# Designing a minibinder for a Flavobacteriia sorting domain protein

The target is a secretion system C-terminal sorting domain-containing protein from Flavobacteriia, possibly just one domain of it: MKKQIITIALLISSLVSFSNTEIKNNYTDNNKKVTVEFKNVKKGHSLTIKDENGTKLYSETISENGNLSKILDVTSLDEGNYVIEMDKDYEIVIKRFQVSPNQVILLSNEEKVIFKPVIRNQENIVMVSKIEFDQEPTQIVIYFENEVIFSETIKNETLLNRVYKLDAEKKGSYKVFVYNQDRKYSNTFKI

The starting binder has 64 residues: MPEKMSEEEERRIRQHHNIDMFIGTLEEVGQLSEEEKRKLLEAPDYPEEEFQEVLREVLEKYSQ

Predicted starting complex, target first:
Amino acid sequence: MKKQIITIALLISSLVSFSNTEIKNNYTDNNKKVTVEFKNVKKGHSLTIKDENGTKLYSETISENGNLSKILDVTSLDEGNYVIEMDKDYEIVIKRFQVSPNQVILLSNEEKVIFKPVIRNQENIVMVSKIEFDQEPTQIVIYFENEVIFSETIKNETLLNRVYKLDAEKKGSYKVFVYNQDRKYSNTFKI
Amino acid sequence: MPEKMSEEEERRIRQHHNIDMFIGTLEEVGQLSEEEKRKLLEAPDYPEEEFQEVLREVLEKYSQ
Repeated sequence: MKKQIITIALLISSLVSFSNTEIKNNYTDNNKKVTVEFKNVKKGHSLTIKDENGTKLYSETISENGNLSKILDVTSLDEGNYVIEMDKDYEIVIKRFQVSPNQVILLSNEEKVIFKPVIRNQENIVMVSKIEFDQEPTQIVIYFENEVIFSETIKNETLLNRVYKLDAEKKGSYKVFVYNQDRKYSNTFKI
Repeated sequence: MPEKMSEEEERRIRQHHNIDMFIGTLEEVGQLSEEEKRKLLEAPDYPEEEFQEVLREVLEKYSQ
């Protein structure tokens, strides 16, 4: 198991290290660090940290396959609630932490997984599937040359599965968008 | 507008895509055993009721 210690803090802790050079601020225990673990990540997966408004504060592209353990130095973050996301091939793993005056707490009982839709095509056949345990609606929109040719919203299905047959004689660019839980996914192809 | 497809053609395509998606997803989550993978790959050979039961059984593991 590889353990990486990545100090986000070249950007975040530079504000705090300025304070830490003074005798009055020499508290070795006032650094705020949180350990996060993500299983089975691969090169190209994306790690982001966001504030409660969805503003991206940090992002990193994973450079190695495997299980990751990262120590995040969040000393320079304002007090509040934050979100860490690992965007993988088939899932988004969402972890949350809280920054308080004296500590940072990983909120392990608030972890969530969003399963990503799989959108594929084979010639004029489009296949969309998604595992949806949260009972949130999923919208599918199909475009041909920037015009909507089909749309539906699916509700109350734990396993969403749809197959669409397009007109094989309508040559051009197609886009399939899937919307779920305020996230957008797409596949673009030509016939 | 997508064209109509026979129910059997749609079911065959849907079942194979569904199995491929399940395997990819469950392998990434890190919890797919070789026995479960075999069950999923064999499921399209089963009657529809048994196919659905295999899916439900595997899916329940990840509903936690």

The site consists mostly of target strands, with hydrophobic residues such as F115, M127, I131 and L159 among polar ones such as R120, S129 and N161. Binder helix 1 lies across these strands and reaches the target loop K88 to Y90. The binder's N-terminal loop runs beside target K165, and helix 3 sits near target F133.

All structures and binding effects described here are computed predictions, and none has been measured in a laboratory. Changes are always to the binder, and target residues are marked as such.

## Candidate 1

Q: What does L to E at position 59, in helix 3, do?

A: The modelled interaction stays about the same, so the starting design is kept. L59 rests against target I131 and F133, whereas glutamate touches target L159. The original hydrophobic contacts appear dispensable.

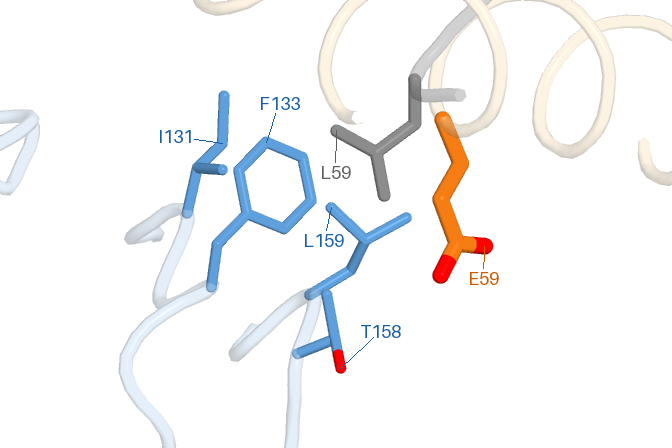
L to E at position 59, with the old side chain gray, the new one orange, and target I131, F133, T158 and L159 blue. Dashes in these pictures mark polar contacts in a single prediction; the text counts only contacts that most of the models share.

## Candidate 2

Q: What follows from D to E at position 20 plus E to T at position 28, both in helix 1?

A: The pair is expected to reduce affinity greatly and is dropped. D20 forms a salt bridge with target R120, while E28 hydrogen-bonds to the backbone of target D89, Y90 and E91. The candidate cannot be placed reliably on the target. Lengthening one side chain or shortening the other could spoil these bonds, but the effects cannot be separated.

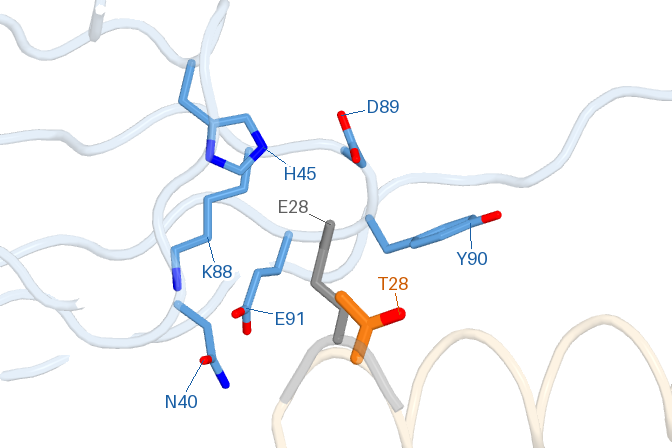
E to T at position 28, with target N40, H45, K88, D89, Y90 and E91.

## Candidate 3

Q: How does E to L at position 28 fare alone?

A: The modelled interaction gets much weaker, and E28 stays. No dependable pose emerges, but leucine's side chain cannot hydrogen-bond to the target backbone. Those bonds probably outweigh the cost of placing glutamate near the acidic target residues D89 and E91.

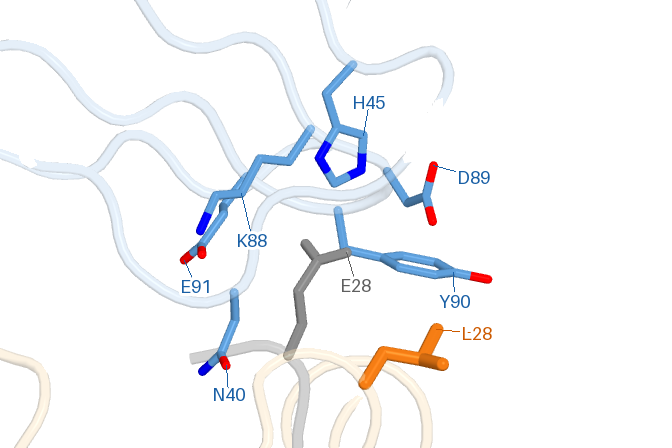
E to L at position 28, with target N40, H45, K88, D89, Y90 and E91.

## Candidate 4

Q: What about E to V at position 28 with L to F at position 59?

A: A large reduction in affinity is expected, so neither is kept. The binder's placement is too uncertain to assign new contacts. Losing glutamate's hydrogen bonds would fit all three replacements of E28, although the bulkier F59 may contribute.

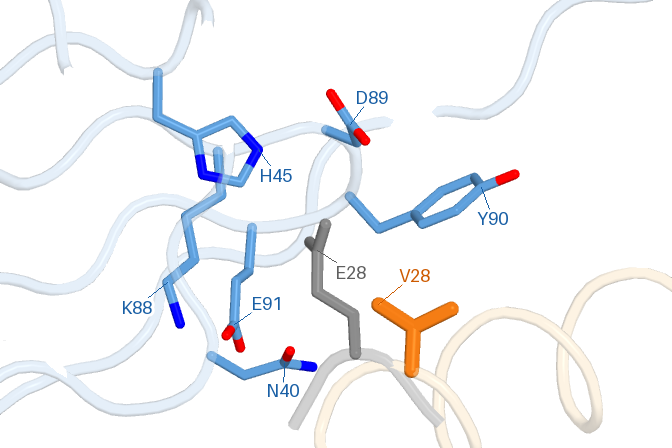
E to V at position 28, with target N40, H45, K88, D89, Y90 and E91.

## Candidate 5

Q: What happens with P to W at position 2, in the N-terminal loop?

A: Predicted affinity is essentially unchanged, and proline remains. P2 lies against target F150 and Y164, while tryptophan finds no lasting partner, and M1 loses its backbone hydrogen bond to target I149. New contacts, of E3 with target K165 and L55 with target L159, may compensate.

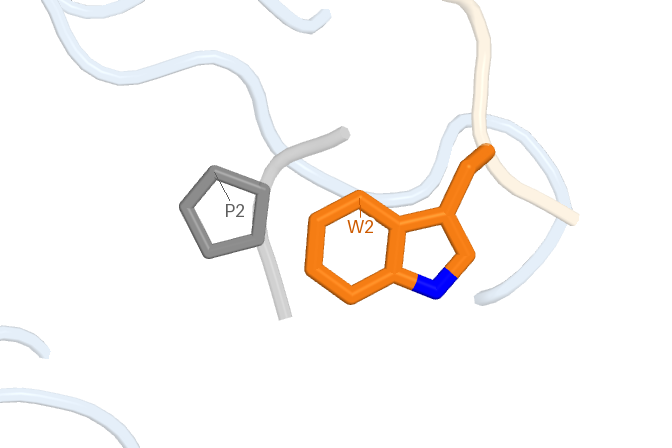
P to W at position 2, with the old binder overlaid on the new pose and no target residue near enough to draw.

## Candidate 6

Q: How does the binder respond to E to P at position 3, in the same loop, and E to W at position 27, in helix 1?

A: Its modelled interaction gets far weaker, and both changes are discarded. E3 makes a backbone hydrogen bond with target K165, but proline holds no stable contact, and M1 and P2 also let go of the target. W27 gains a backbone hydrogen bond to target N40, which E27 only grazes. Proline, rigid and lacking an amide hydrogen, plausibly disrupts the loop's pairing, though neither change is tested alone.

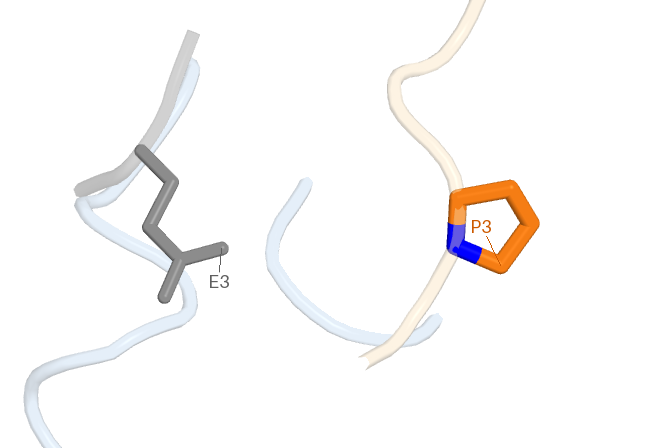
E to P at position 3, with the old binder overlaid on the new pose and no target residue near enough to draw.

## Candidate 7

Q: What is the effect of H to I at position 17, in helix 1?

A: It is expected to reduce affinity and is set aside. Histidine touches target V118, R120 and M127 and hydrogen-bonds to target S129. Isoleucine retains only target M127, and I13 loses touch with target I125. Although N18 picks up a bond to target S129, this apparently cannot replace a ring that offers both broad contact and polarity.

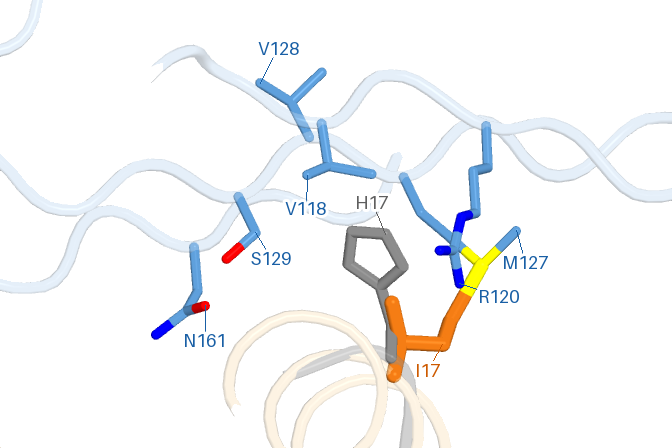
H to I at position 17, with target V118, R120, M127, V128, S129 and N161.

## Candidate 8

Q: One residue along, what does N to V at position 18 do?

A: The modelled interaction gets stronger, making this the best design so far. Asparagine contacts target N161; valine keeps that contact and adds target L159. A small hydrophobic side chain probably suits the neighboring leucine better than a polar amide does.

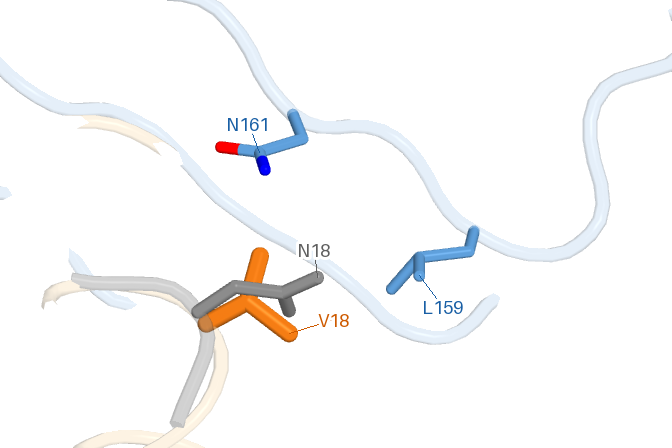
N to V at position 18, with target L159 and N161.

## Candidate 9

Q: With V18 carried forward, what comes of M to R at position 21, in helix 1?

A: This is expected to reduce affinity sharply, so M21 stays. Methionine nestles among target V118, S129, K130 and I131, and the arginine candidate has no trustworthy pose. Burying a charge in this partly hydrophobic patch, near target R120 and K130, is a likely problem.

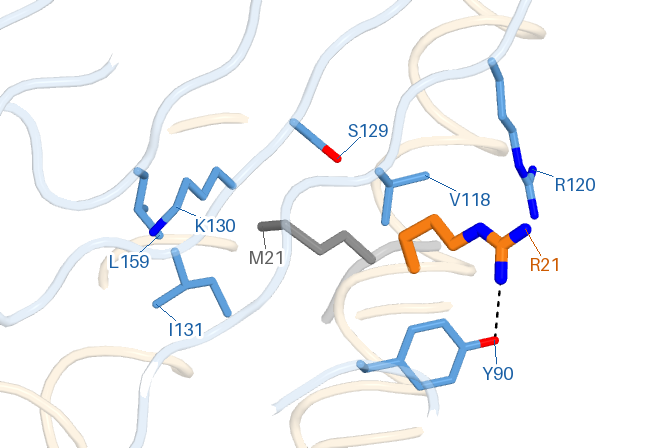
M to R at position 21, with target Y90, V118, R120, S129, K130, I131 and L159.

## Candidate 10

Q: How do E to A at position 10 and R to E at position 14, early in helix 1, fare together?

A: The modelled interaction gets weaker, and neither is retained. E10 only brushes target V163, and alanine has no consistent contact. Like arginine, E14 touches target N161 and V163 and hydrogen-bonds to the former, though no longer through the same backbone bond. H17 also loses a bond to the backbone of target V118. The charge reversal may matter, but the pair leaves the cause open.

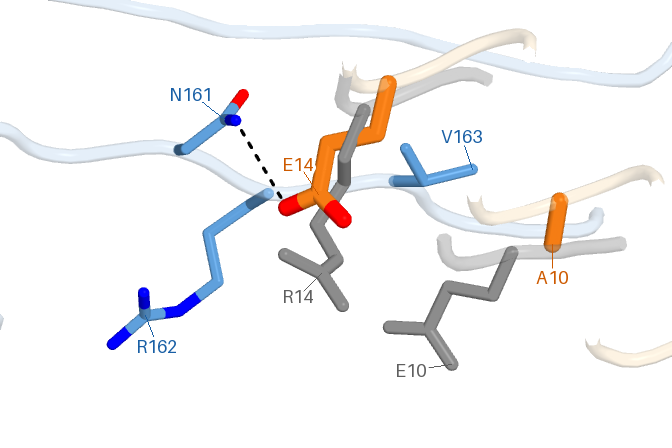
R to E at position 14 and E to A at position 10, with target N161, R162 and V163.

## Candidate 11

Q: What does G to Y at position 30, in the loop after helix 1, bring?

A: It is expected to reduce affinity greatly, and glycine is kept. G30 scarcely meets target N40, and with tyrosine the binder has no reliable placement. The turn may need glycine's backbone freedom or lack room for a ring.

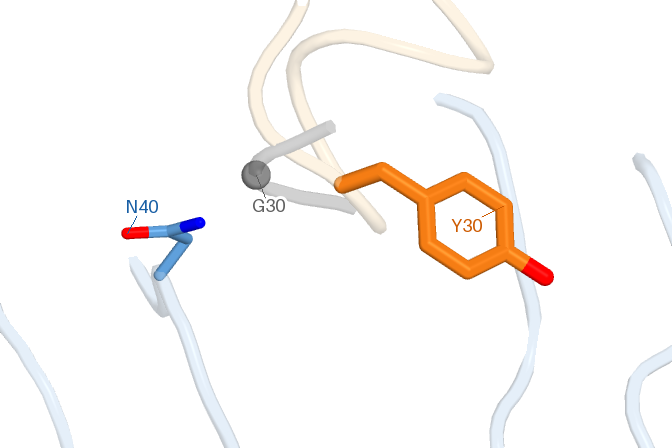
G to Y at position 30 near target N40, with the candidate overlaid on the earlier design's pose.

## Candidate 12

Q: What results from E to D at position 27?

A: The modelled interaction holds about level, so E27 remains. Aspartate turns a glancing contact with target N40 into a backbone hydrogen bond. An extra bond at the rim may add little, since water competes for the same groups.

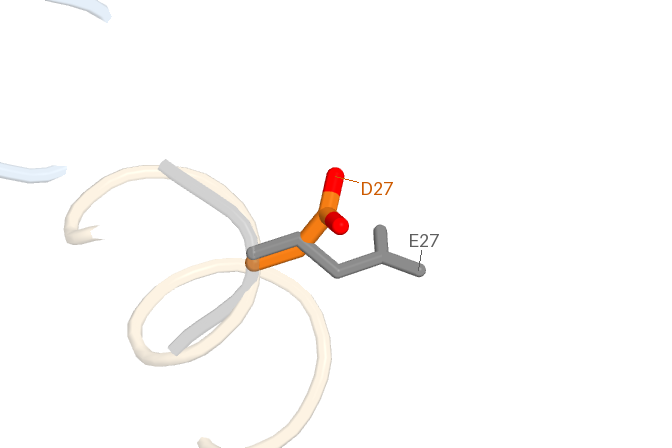
E to D at position 27, with no target residue near enough to draw.

## Candidate 13

Q: How does M to Y at position 5, in the N-terminal loop, turn out?

A: The modelled interaction gets weaker, and the change is dropped. Methionine lies against target V163 and K165, whereas tyrosine meets target I125. P2 leaves target F150 and Y164, and E3 loses its backbone bond to target K165. The ring seems to displace the loop, at a cost not repaid by E10's new salt bridge with target K165 or I13's contact with target Q122.

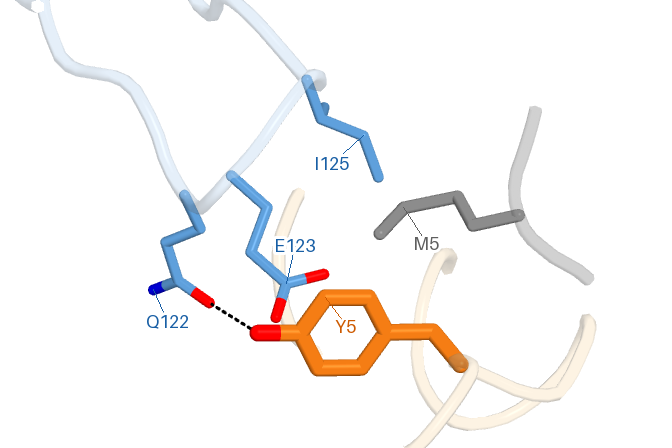
M to Y at position 5, with target Q122, E123 and I125 and the old binder overlaid on the new pose.

## Candidate 14

Q: What does R to K at position 14 do?

A: It is expected to enhance affinity, and K14 joins V18 in the best design so far. Lysine keeps arginine's backbone hydrogen bond to target N161 and its contacts with target N161 and V163. H17 newly touches target V128, but such similar contacts do not clearly explain the gain.

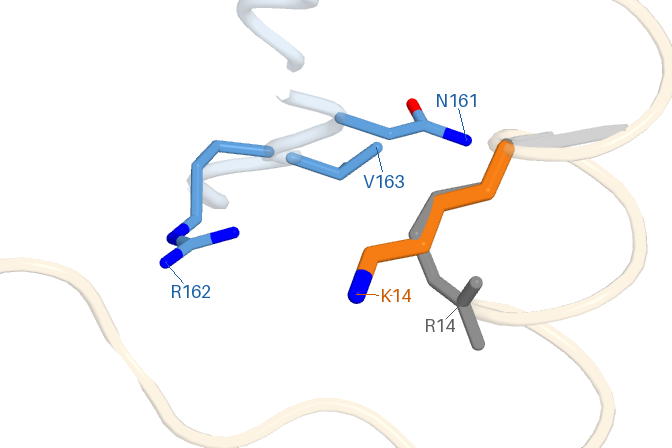
R to K at position 14, with target N161, R162 and V163.

## Candidate 15

Q: What happens with E to L at position 3?

A: Expected affinity hardly moves, and the candidate is not adopted. Leucine preserves the backbone bond to target K165, removes a negative charge beside target D167, and extends contact to target K165 and L166. These favorable-looking features bring no clear benefit alone.

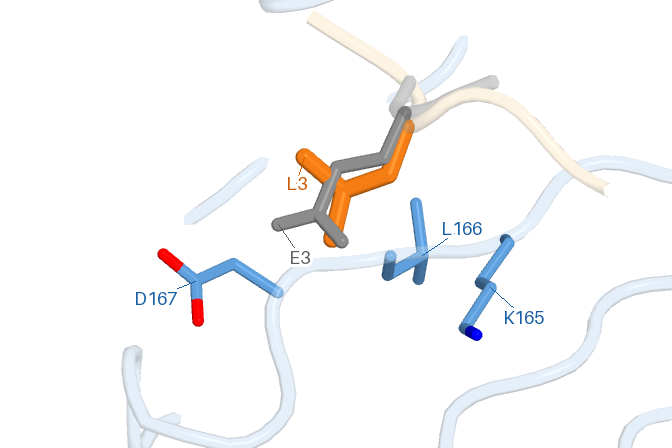
E to L at position 3, with target K165, L166 and D167.

## Candidate 16

Q: What if E to L at position 3 comes with Y to L at position 62, in helix 3?

A: The modelled interaction gets stronger, and both changes enter the best design so far. L3 behaves as in candidate 15. Y62 touches target F133, while L62 reaches target F115 as well. Elsewhere, V18 regains contact with target N161, and H17 loses its bond to the backbone of target V118. Comparison with candidate 15 points to L62, perhaps fitting the two rings better, though whether it needs L3 is untested.

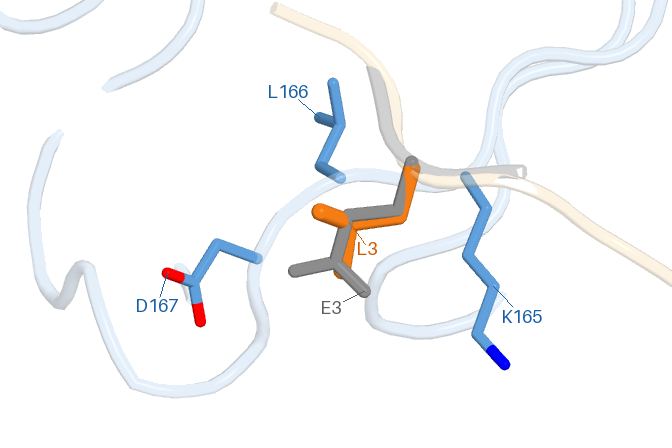
E to L at position 3 in the paired candidate, with target K165, L166 and D167.

## Candidate 17

Q: What is the result of T to V at position 25, in helix 1?

A: The modelled interaction is about as strong as before, so T25 stays. Valine, similar in shape but without the hydroxyl, keeps target F115 and adds target Y90. Meanwhile V18 loses target N161 and L62 loses target F115, possibly cancelling any gain.

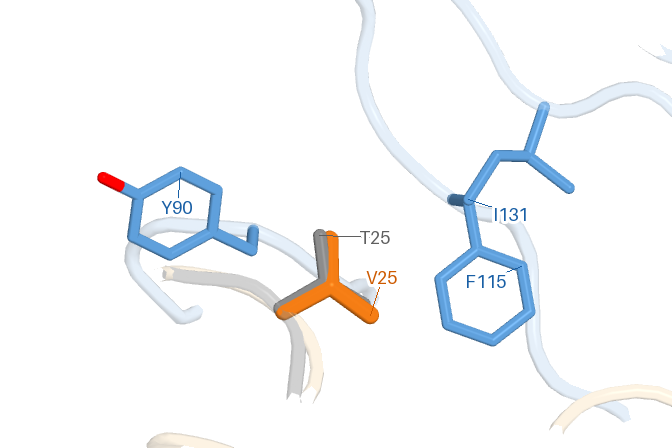
T to V at position 25, with target Y90, F115 and I131.

## Candidate 18

Q: How does M to K at position 1, the binder's N-terminus, fare?

A: Predicted affinity stays much the same, and methionine is retained. Lysine touches target I149 but lacks M1's backbone hydrogen bond to it. As in candidate 5, that bond appears to matter little.

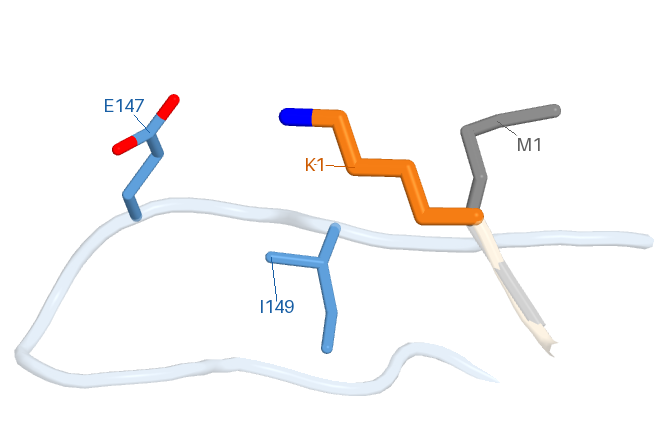
M to K at position 1, with target E147 and I149.

## The final design

The best design overall is candidate 16: MPLKMSEEEERRIKQHHVIDMFIGTLEEVGQLSEEEKRKLLEAPDYPEEEFQEVLREVLEKLSQ

It carries E to L at position 3, R to K at position 14, N to V at position 18 and Y to L at position 62. Its modelled interaction is much stronger than the starting binder's, and its interface is predicted with confidence.

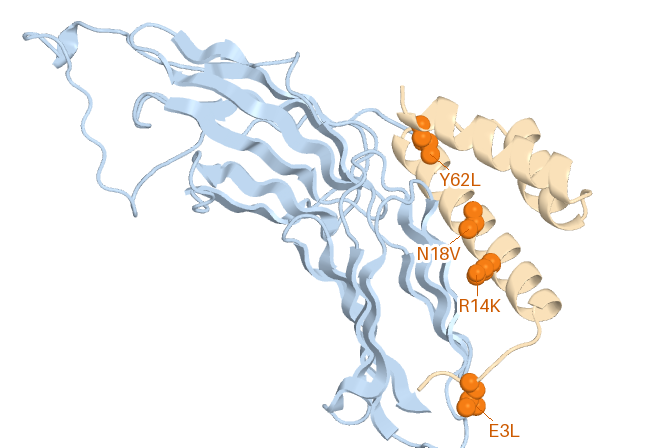
The final complex, with the target pale blue, the binder pale orange and side chains that differ from the start as orange spheres.

## What this target wants from a binder

The predictions favor an interface carried by helix 1. It needs glutamate at position 28 to bond with the backbone of target D89 to E91, methionine at 21 against target V118 and I131, and histidine at 17 beside target S129. Valine is preferred to asparagine at 18, and lysine to arginine at 14. I13, F22 and the D20 salt bridge also line the interface, though their separate contributions are untested.

On either side, the predictions favor an N-terminal loop paired with the backbone of target K165 and supported by M5, and leucine at 62 against target F115 and F133, tested together with leucine at 3. Positions 1, 2, 25, 27 and 59 tolerate the single changes tried.

They disfavor replacing E28, or placing arginine at 21, isoleucine at 17, or tyrosine at 5 or 30. Proline at 3 and glutamate at 14 are also suspect, although each appears only alongside another change.